# Designing a minibinder against an HD/PDEase domain-containing protein

The target is an HD/PDEase domain-containing protein from Bacteroidota.

Target sequence: METALAKITAFADRAHGQQTRRYTPERYIVHPVRVMEICREYTSDEAVLAAALLHDVLEDTPVTRAAMTDFLLTVMPPETARRTVQLVEELTDVYVKDAYPHLNRKARKKREAARLATTSPDAQTVKYADLIDNGTEMIRHDPAFARLFLQEGKMLLGKITAGDPRLYQRALRTLDACLAAI

Starting binder sequence: MTEEEIKEMVRKHSKLMTDEEVEDLIEDLENGIIDYDEYADSEEAKEFEENRRKHPDIFIEVYKERLK

In silico complex, binder last:
């Protein structure tokens, strides 16, 4: 598992290329790694940890589902690889501005929340960690946008209740603490 | 685009929205609320956003007609 996760991290880092975090000059990979490390506190499921590392690859990079699948087959059993690809697909936004310019952000986020409510418990677990990492980073760098992000995150948490219950409670506490601090 | 071309575009897209989504967008447009999503790369999305920015009253008119 450790060797597979190291190879998956390297793949994701290469896929993100020269991308940086929105608010810092850090390489983009620091976010998926933090998301995976949060998930690791609550699960040892290799597919969940791999999906955390890869969760932005289909959304933010030219890497296709087929290419990601081919790579995963080189580092994990086929059943685990298929599970990982499914989780990454569930975590990839559908209601993006380029596809839905006629909707406002509120409508796009409501439709994403409704879609995410239908995803697997494991996808929802990864999403809890994703909200925690983004929320804590954002309040340090962009408090005005952080308020909107955190309010959207709270609405989302009301819809995605099937994931790991301990991490769910941590996400609620984290977003509430972040909102209180801004 | 002509006024009528803009109206037809907005009518077409409004059919893909719920009544609540249309109502919310009318409120946004009447209050001059800026969409926080900053970037669209596709030509279609850019054109839609530009027309909405330049002609919000046309959008409001069509949306209100759609809700009748």
């Amino acid at each position: 598992m450790e060797t597979a996760l190291a190879k998956i991290t390297a793949f994701a880092d290469r896929a993100h290329g020269q991308q940086t975090r929105r608010y810092t000059p850090e390489r983009y990979i620091v976010h998926p790694v933090r998301v995976m490390e949060i998930c690791r506190e609550y699960t040892s499921d290799e597919a969940v940890l791999a999906a955390a590392l890869l969760h932005d690859v289909l959304e933010d990079t030219p890497v296709t589902r087929a290419a990601m699948t081919d790579f995963l087959l080189t580092v994990m059993p086929p059943e685990t690889a298929r599970r990982t690809v499914q989780l990454v697909e569930e975590l990839t936004d559908v209601y993006v501005k380029d596809a839905y310019p006629h909707l406002n952000r509120k409508a796009r986020k409501k439709r994403e929340a409704a879609r995410l409510a239908t995803t697997s418990p494991d996808a929802q677990t990864v999403k809890y960690a994703d909200l925690i990492d983004n929320g804590t980073e954002m309040i340090r760098h962009d408090p005005a946008f952080a308020r909107l992000f955190l309010q959207e995150g709270k609405m989302l948490l009301g819809k995605i209740t099937a994931g790991d219950p301990r991490l769910y409670q941590r996400a609620l506490r984290t977003l509430d603490a972040c909102l209180a601090a801004i | 685009m002509t006024e009528e071309e803009i109206k037809e575009m907005v009518r077409k897209h409004s059919k893909l929205m719920t009544d609540e989504e249309v109502e919310d967008l009318i409120e946004d447009l009447e209050n001059g609320i800026i969409d926080y999503d900053e970037y669209a790369d596709s030509e279609e999305a850019k054109e839609f956003e530009e027309n909405r920015r330049k002609h919000p009253d046309i959008f409001i008119e069509v949306y209100k007609e759609r809700l009748k």

All structures and binding effects described here are predicted by computation, not measured.

## Helix 2 and the target's basic helix

Round 1 makes the change p.Glu20Trp in the binder's helix 2, and the predicted binding outcome, compared with the starting design, is a wash. The glutamate forms a salt bridge with target Lys110, whereas the tryptophan lies against target Lys106 and Lys110. Lysine has a long hydrocarbon stem, so ring packing may make up for the lost charge pair. The starting design remains the running best.

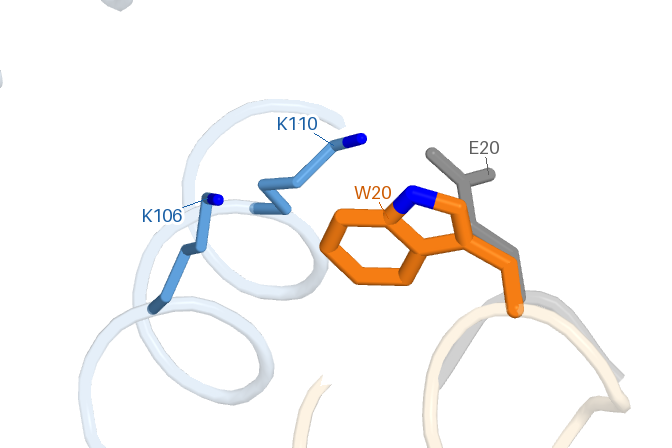
The change p.Glu20Trp beside target Lys106 and Lys110, with the old side chain in gray, the new one in orange and target residues in blue. Only one of the repeated predictions is pictured each time, with dashes for its possible hydrogen bonds; the description keeps to bonds found in a majority of the models.

Round 2 sets p.Glu21Thr against the running best, and the predicted advantage goes to the running best by a wide margin. Binder Glu21 rests on target Ala107 and pairs with Arg111; with threonine, the binder has no reliable modelled placement. A short, uncharged side chain probably cannot do the glutamate's job.

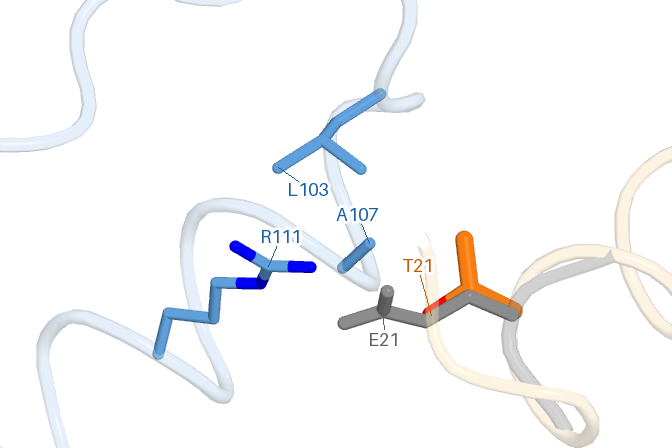
The change p.Glu21Thr, laid onto the earlier design's pose, near target Leu103, Ala107 and Arg111.

## Helices 2 and 3 along the target's loop

Round 3 tries p.Glu49Trp in helix 3, and predicted binding is weaker than for the running best. Binder Glu49 lies along target Lys97 and forms a salt bridge with it, while tryptophan only grazes target Lys97, Pro101 and Arg108. Binder Asp35 also loses its pairing with that lysine. Here a ring seems a poor substitute for charge, and the change is dropped.

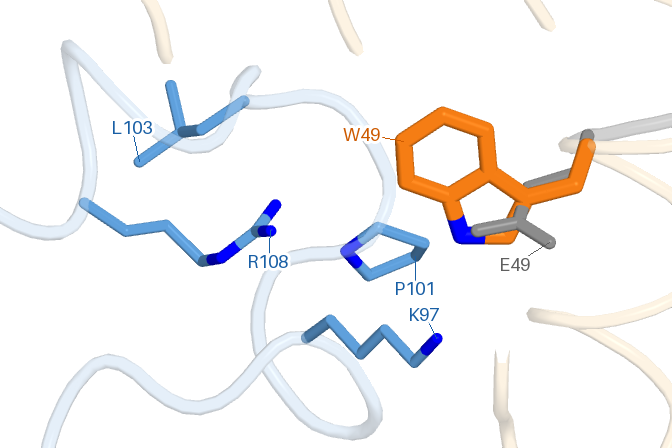
The change p.Glu49Trp among target Lys97, Pro101, Leu103 and Arg108.

Round 4 combines p.Leu25Lys in helix 2 with p.Glu49Thr. Next to the running best, this variant is predicted to bind far worse. Binder Leu25 only brushes target His102 and Asn104, but the pair of changes adds positive charge near a basic surface and removes the salt bridge to target Lys97. No dependable complex emerges, and either change could be responsible.

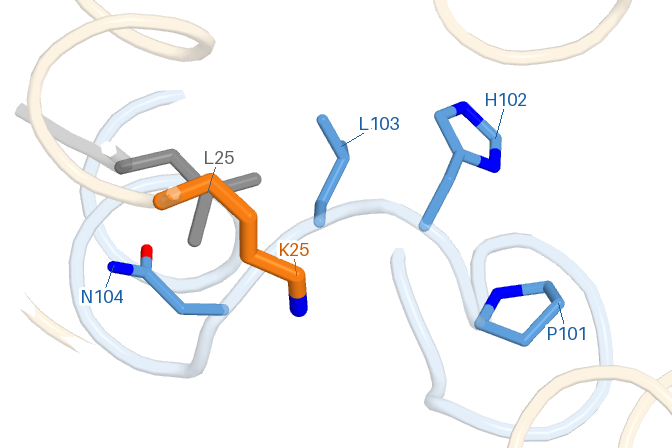
The change p.Leu25Lys near target Pro101, His102, Leu103 and Asn104.

Round 5 brings p.Asp28Asn and p.Phe48Gly together, and affinity is expected to fall sharply. Binder Asp28 hydrogen-bonds to target Asn104, and binder Phe48 covers target Pro101 and His102. The variant cannot be placed with confidence. Glycine removes a packing surface and tends to loosen helices, but the asparagine's share of the loss is unknown.

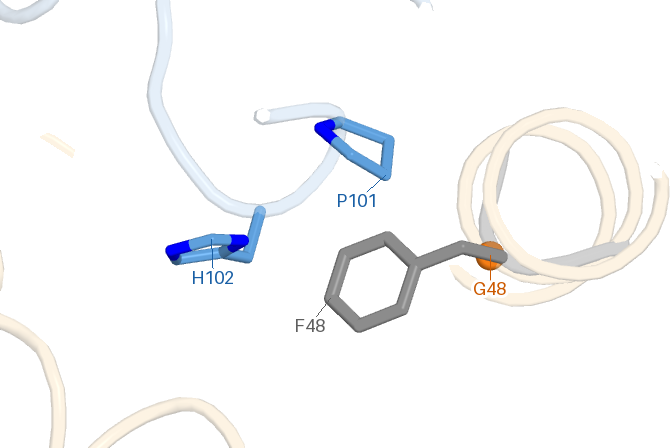
The change p.Phe48Gly, laid onto the earlier design's pose, opposite target Pro101 and His102.

For p.Leu25Thr in round 6, the computed outcome against the running best is about even. Leucine's light contact with target His102 and Asn104 becomes threonine's light contact with Asn104 alone. Elsewhere, binder Asp35 gains contact with target Arg105, while binder Arg52 loses its hydrogen bond to the backbone of target Pro101. Leu25 appears to contribute little in this design, which stays as it is.

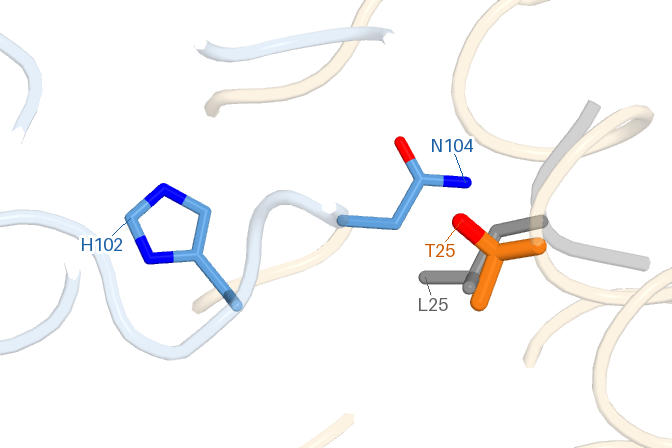
The change p.Leu25Thr beside target His102 and Asn104.

## The binder's central loop and its flanking helices

Round 7 puts p.Asp35Tyr in the loop between helices 2 and 3, and the predicted advantage lies with the running best. The aspartate pairs with target Lys97 and Arg108, whereas the tyrosine finds no lasting partner. Binder Asp37 picks up target Lys97 but lets go of Arg105. This basic pocket seems to suit a small acid better than a large ring.

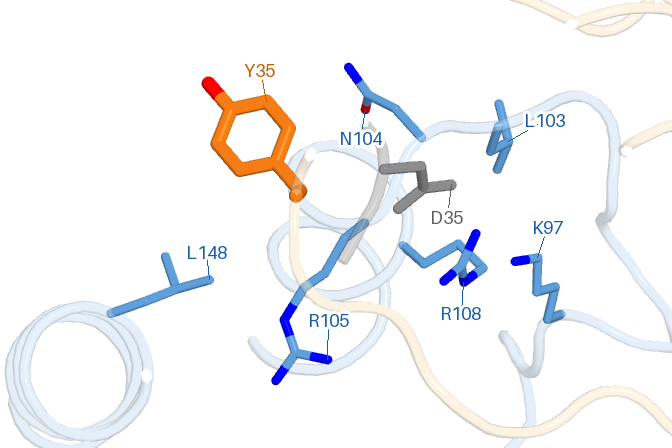
The change p.Asp35Tyr with the surrounding target residues, including Lys97, Arg105 and Arg108.

Round 8 tests p.Glu49Lys, and modelled binding is much weaker than for the running best. The salt bridge to target Lys97 disappears, and the new lysine touches target Pro101 while sitting close to the positive charge of Arg108. Repulsion on top of lost attraction would explain why lysine fares worse than tryptophan. Every variant lacking binder Glu49 has lost ground, so the acid stays.

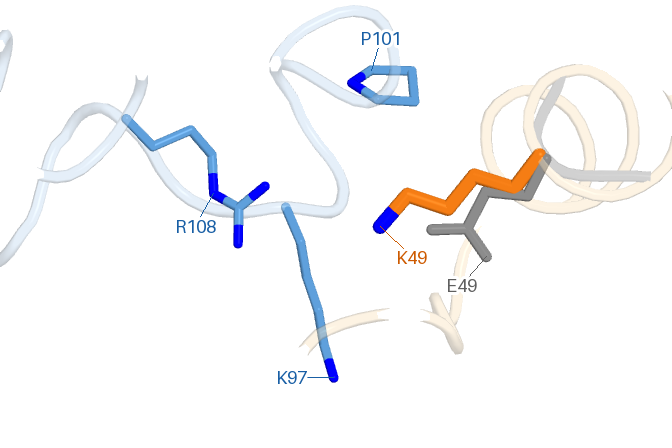
The change p.Glu49Lys near target Lys97, Pro101 and Arg108.

Round 9 introduces p.Tyr39Pro in the central loop. Next to the running best, the variant is predicted to bind better, and it takes over that role. Both tyrosine and proline merely skim target Lys97. Binder Asp37 gains a salt bridge to that lysine, while binder Asp35 loses its bridges to target Lys97 and Arg108, so the contacts do not explain the gain. Proline may help by restricting the loop's shape.

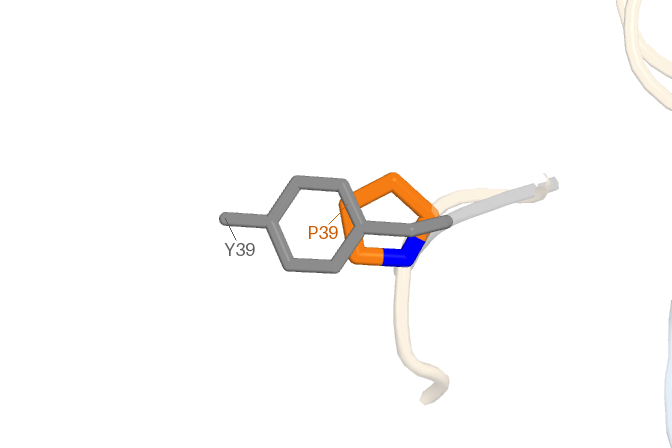
The change p.Tyr39Pro, with no target residue close enough to be drawn.

With p.Glu21Val in round 10, affinity will probably drop steeply. Valine could in principle pack against target Ala107, but it cannot pair with Arg111, and again no trustworthy complex forms. Threonine and valine are both short, uncharged and branched near the backbone, which helices tolerate poorly. Binder Glu21 is kept, and its reach, charge and helix preference may all matter.

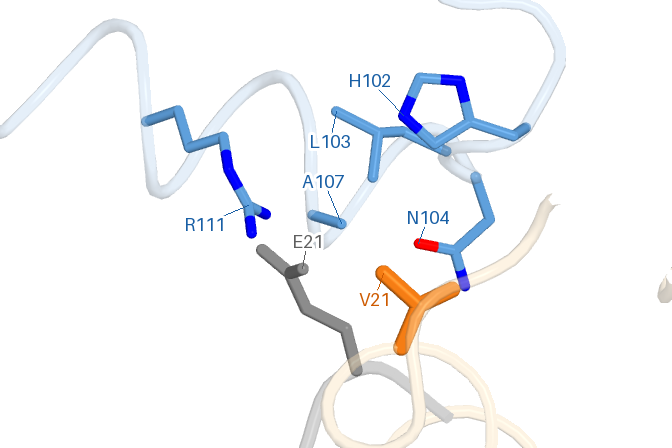
The change p.Glu21Val, laid onto the earlier design's pose, near target residues including Ala107 and Arg111.

Round 11 pairs p.Asp24Ser in helix 2 with p.Asp37Tyr in the loop, and the predicted outcome against the running best is a gain. Binder position 24 trades a salt bridge with target Lys106 for a hydrogen bond to Asn104. Position 37 leaves target Lys97 and Arg108 to settle on Phe145 and Leu148, a hydrophobic patch well suited to a ring, which binder Tyr36 vacates. Binder Asp35 regains its bridges to target Lys97 and Arg108. Neither change can be credited alone, and both are carried forward.

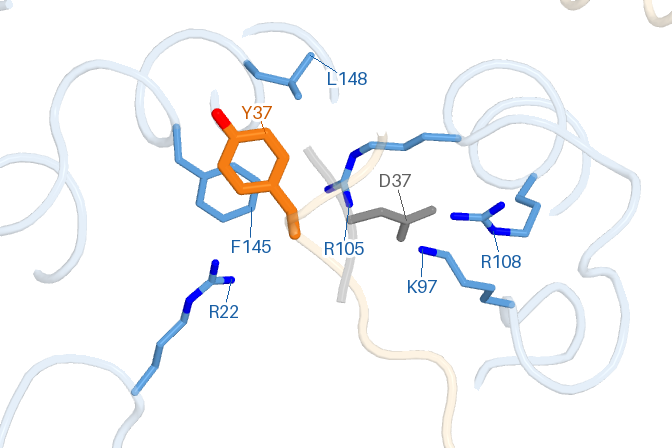
The change p.Asp37Tyr among target residues including Lys97, Arg108, Phe145 and Leu148.

## Helix 3 and the loop leading into it

Round 12 matches p.Glu44Leu against the running best, and the predicted advantage goes to the variant. The glutamate in helix 3 has no persistent target contact, while leucine sits against the nonpolar ring of target Pro101. Binder Leu25 also closes on target Asn104, and binder Ser42 adds a hydrogen bond to the backbone of target Asp98. Extra hydrophobic packing is the likely benefit, and Leu44 joins the running best.

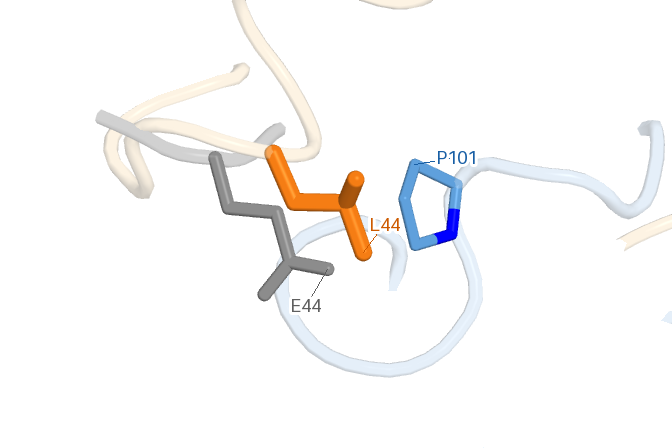
The change p.Glu44Leu next to target Pro101.

Round 13 combines p.Asp41Arg in the loop with p.Glu43Pro in helix 3, and predicted binding is roughly equivalent to the running best. Arginine removes the like-charge encounter between binder Asp41 and target Asp98 and keeps the backbone hydrogen bond, but forms no salt bridge. Binder position 43 stays off the target, and binder Asp35 loses its packing against target Lys97. The repulsion may have been mild, or the changes may offset each other; neither is kept.

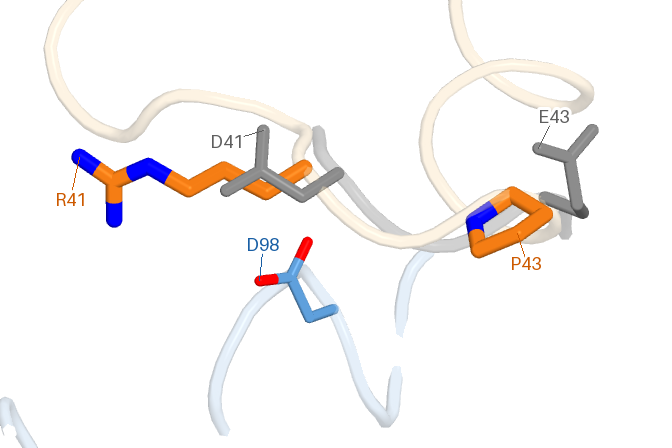
The changes p.Asp41Arg and p.Glu43Pro near target Asp98.

Round 14 tries p.Phe48Leu. Next to the running best, this variant is predicted to bind about equally well. Leucine covers target Pro101 and His102 as phenylalanine does, although binder Ser42 loses its hydrogen bond to the backbone of target Asp98. Together with the glycine variant, this suggests that hydrophobic bulk matters here more than aromaticity. Binder Phe48 stays.

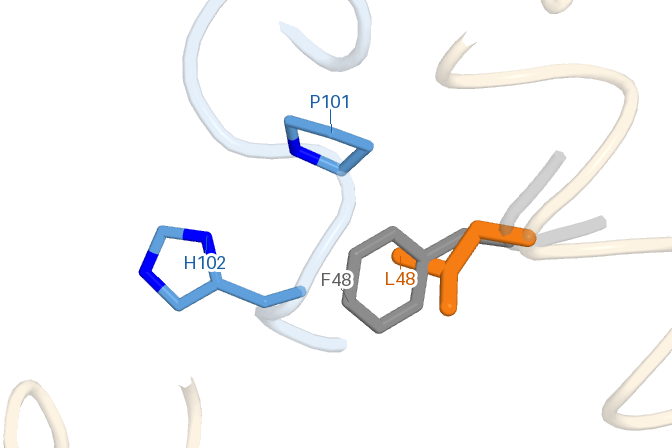
The change p.Phe48Leu against target Pro101 and His102.

With p.Glu38Trp in the loop and p.Arg52Trp in helix 3, round 15 is expected to lower affinity greatly. In the running best, binder Glu38 nestles against target Val96 and Lys97, hydrogen-bonds with the Lys97 backbone and pairs with Arg108. Binder Arg52 hydrogen-bonds to the backbone of target Pro101. The variant finds no credible placement. Replacing the closely engaged glutamate with a bulky ring is a plausible cause, but the changes are not tested separately, and both are dropped.

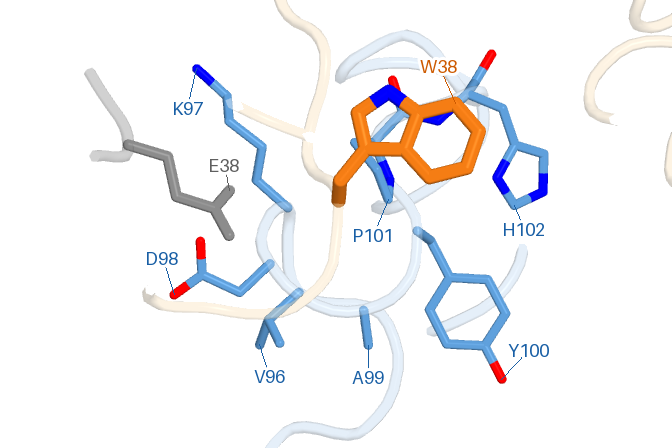
The change p.Glu38Trp, laid onto the earlier design's pose, beside the target loop from Val96 to His102.

## The whole interface

The best design overall comes from round 12 and carries p.Asp24Ser, p.Asp37Tyr, p.Tyr39Pro and p.Glu44Leu. Its interface is modelled with confidence, and it is predicted to bind far better than the starting design.

Final binder sequence: MTEEEIKEMVRKHSKLMTDEEVESLIEDLENGIIDYYEPADSELAKEFEENRRKHPDIFIEVYKERLK

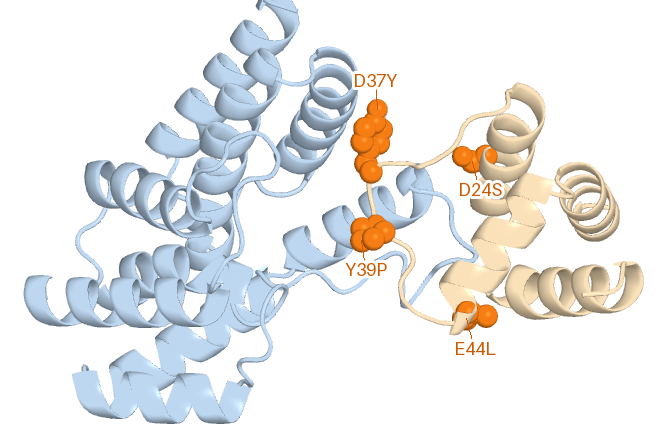
The final complex, with the target in pale blue, the binder in pale orange and the side chains that differ from the start as orange spheres.

The predictions favor acids facing the target's basic residues: binder Glu21 at target Arg111, binder Glu49 at Lys97, and binder Asp35 among Lys97, Arg105 and Arg108. Binder Glu38 also looks worth keeping, though it is never changed alone.

They also favor nonpolar cover for target Pro101 and His102, from leucine at binder position 44 and phenylalanine or leucine at 48. Proline is preferred to tyrosine at 39. Tyr37 on target Phe145 and Leu148 and Ser24 at target Asn104 are supported as a pair. Binder positions 20 and 25 tolerate tryptophan and threonine, respectively, without gain.

The predictions argue against short branched residues at binder position 21, large rings in place of the acids at 35 and 49, and especially positive charge at 49. Lysine at 25, asparagine at 28, glycine at 48 and tryptophan at 38 or 52 also deserve caution, although each is seen only in combination.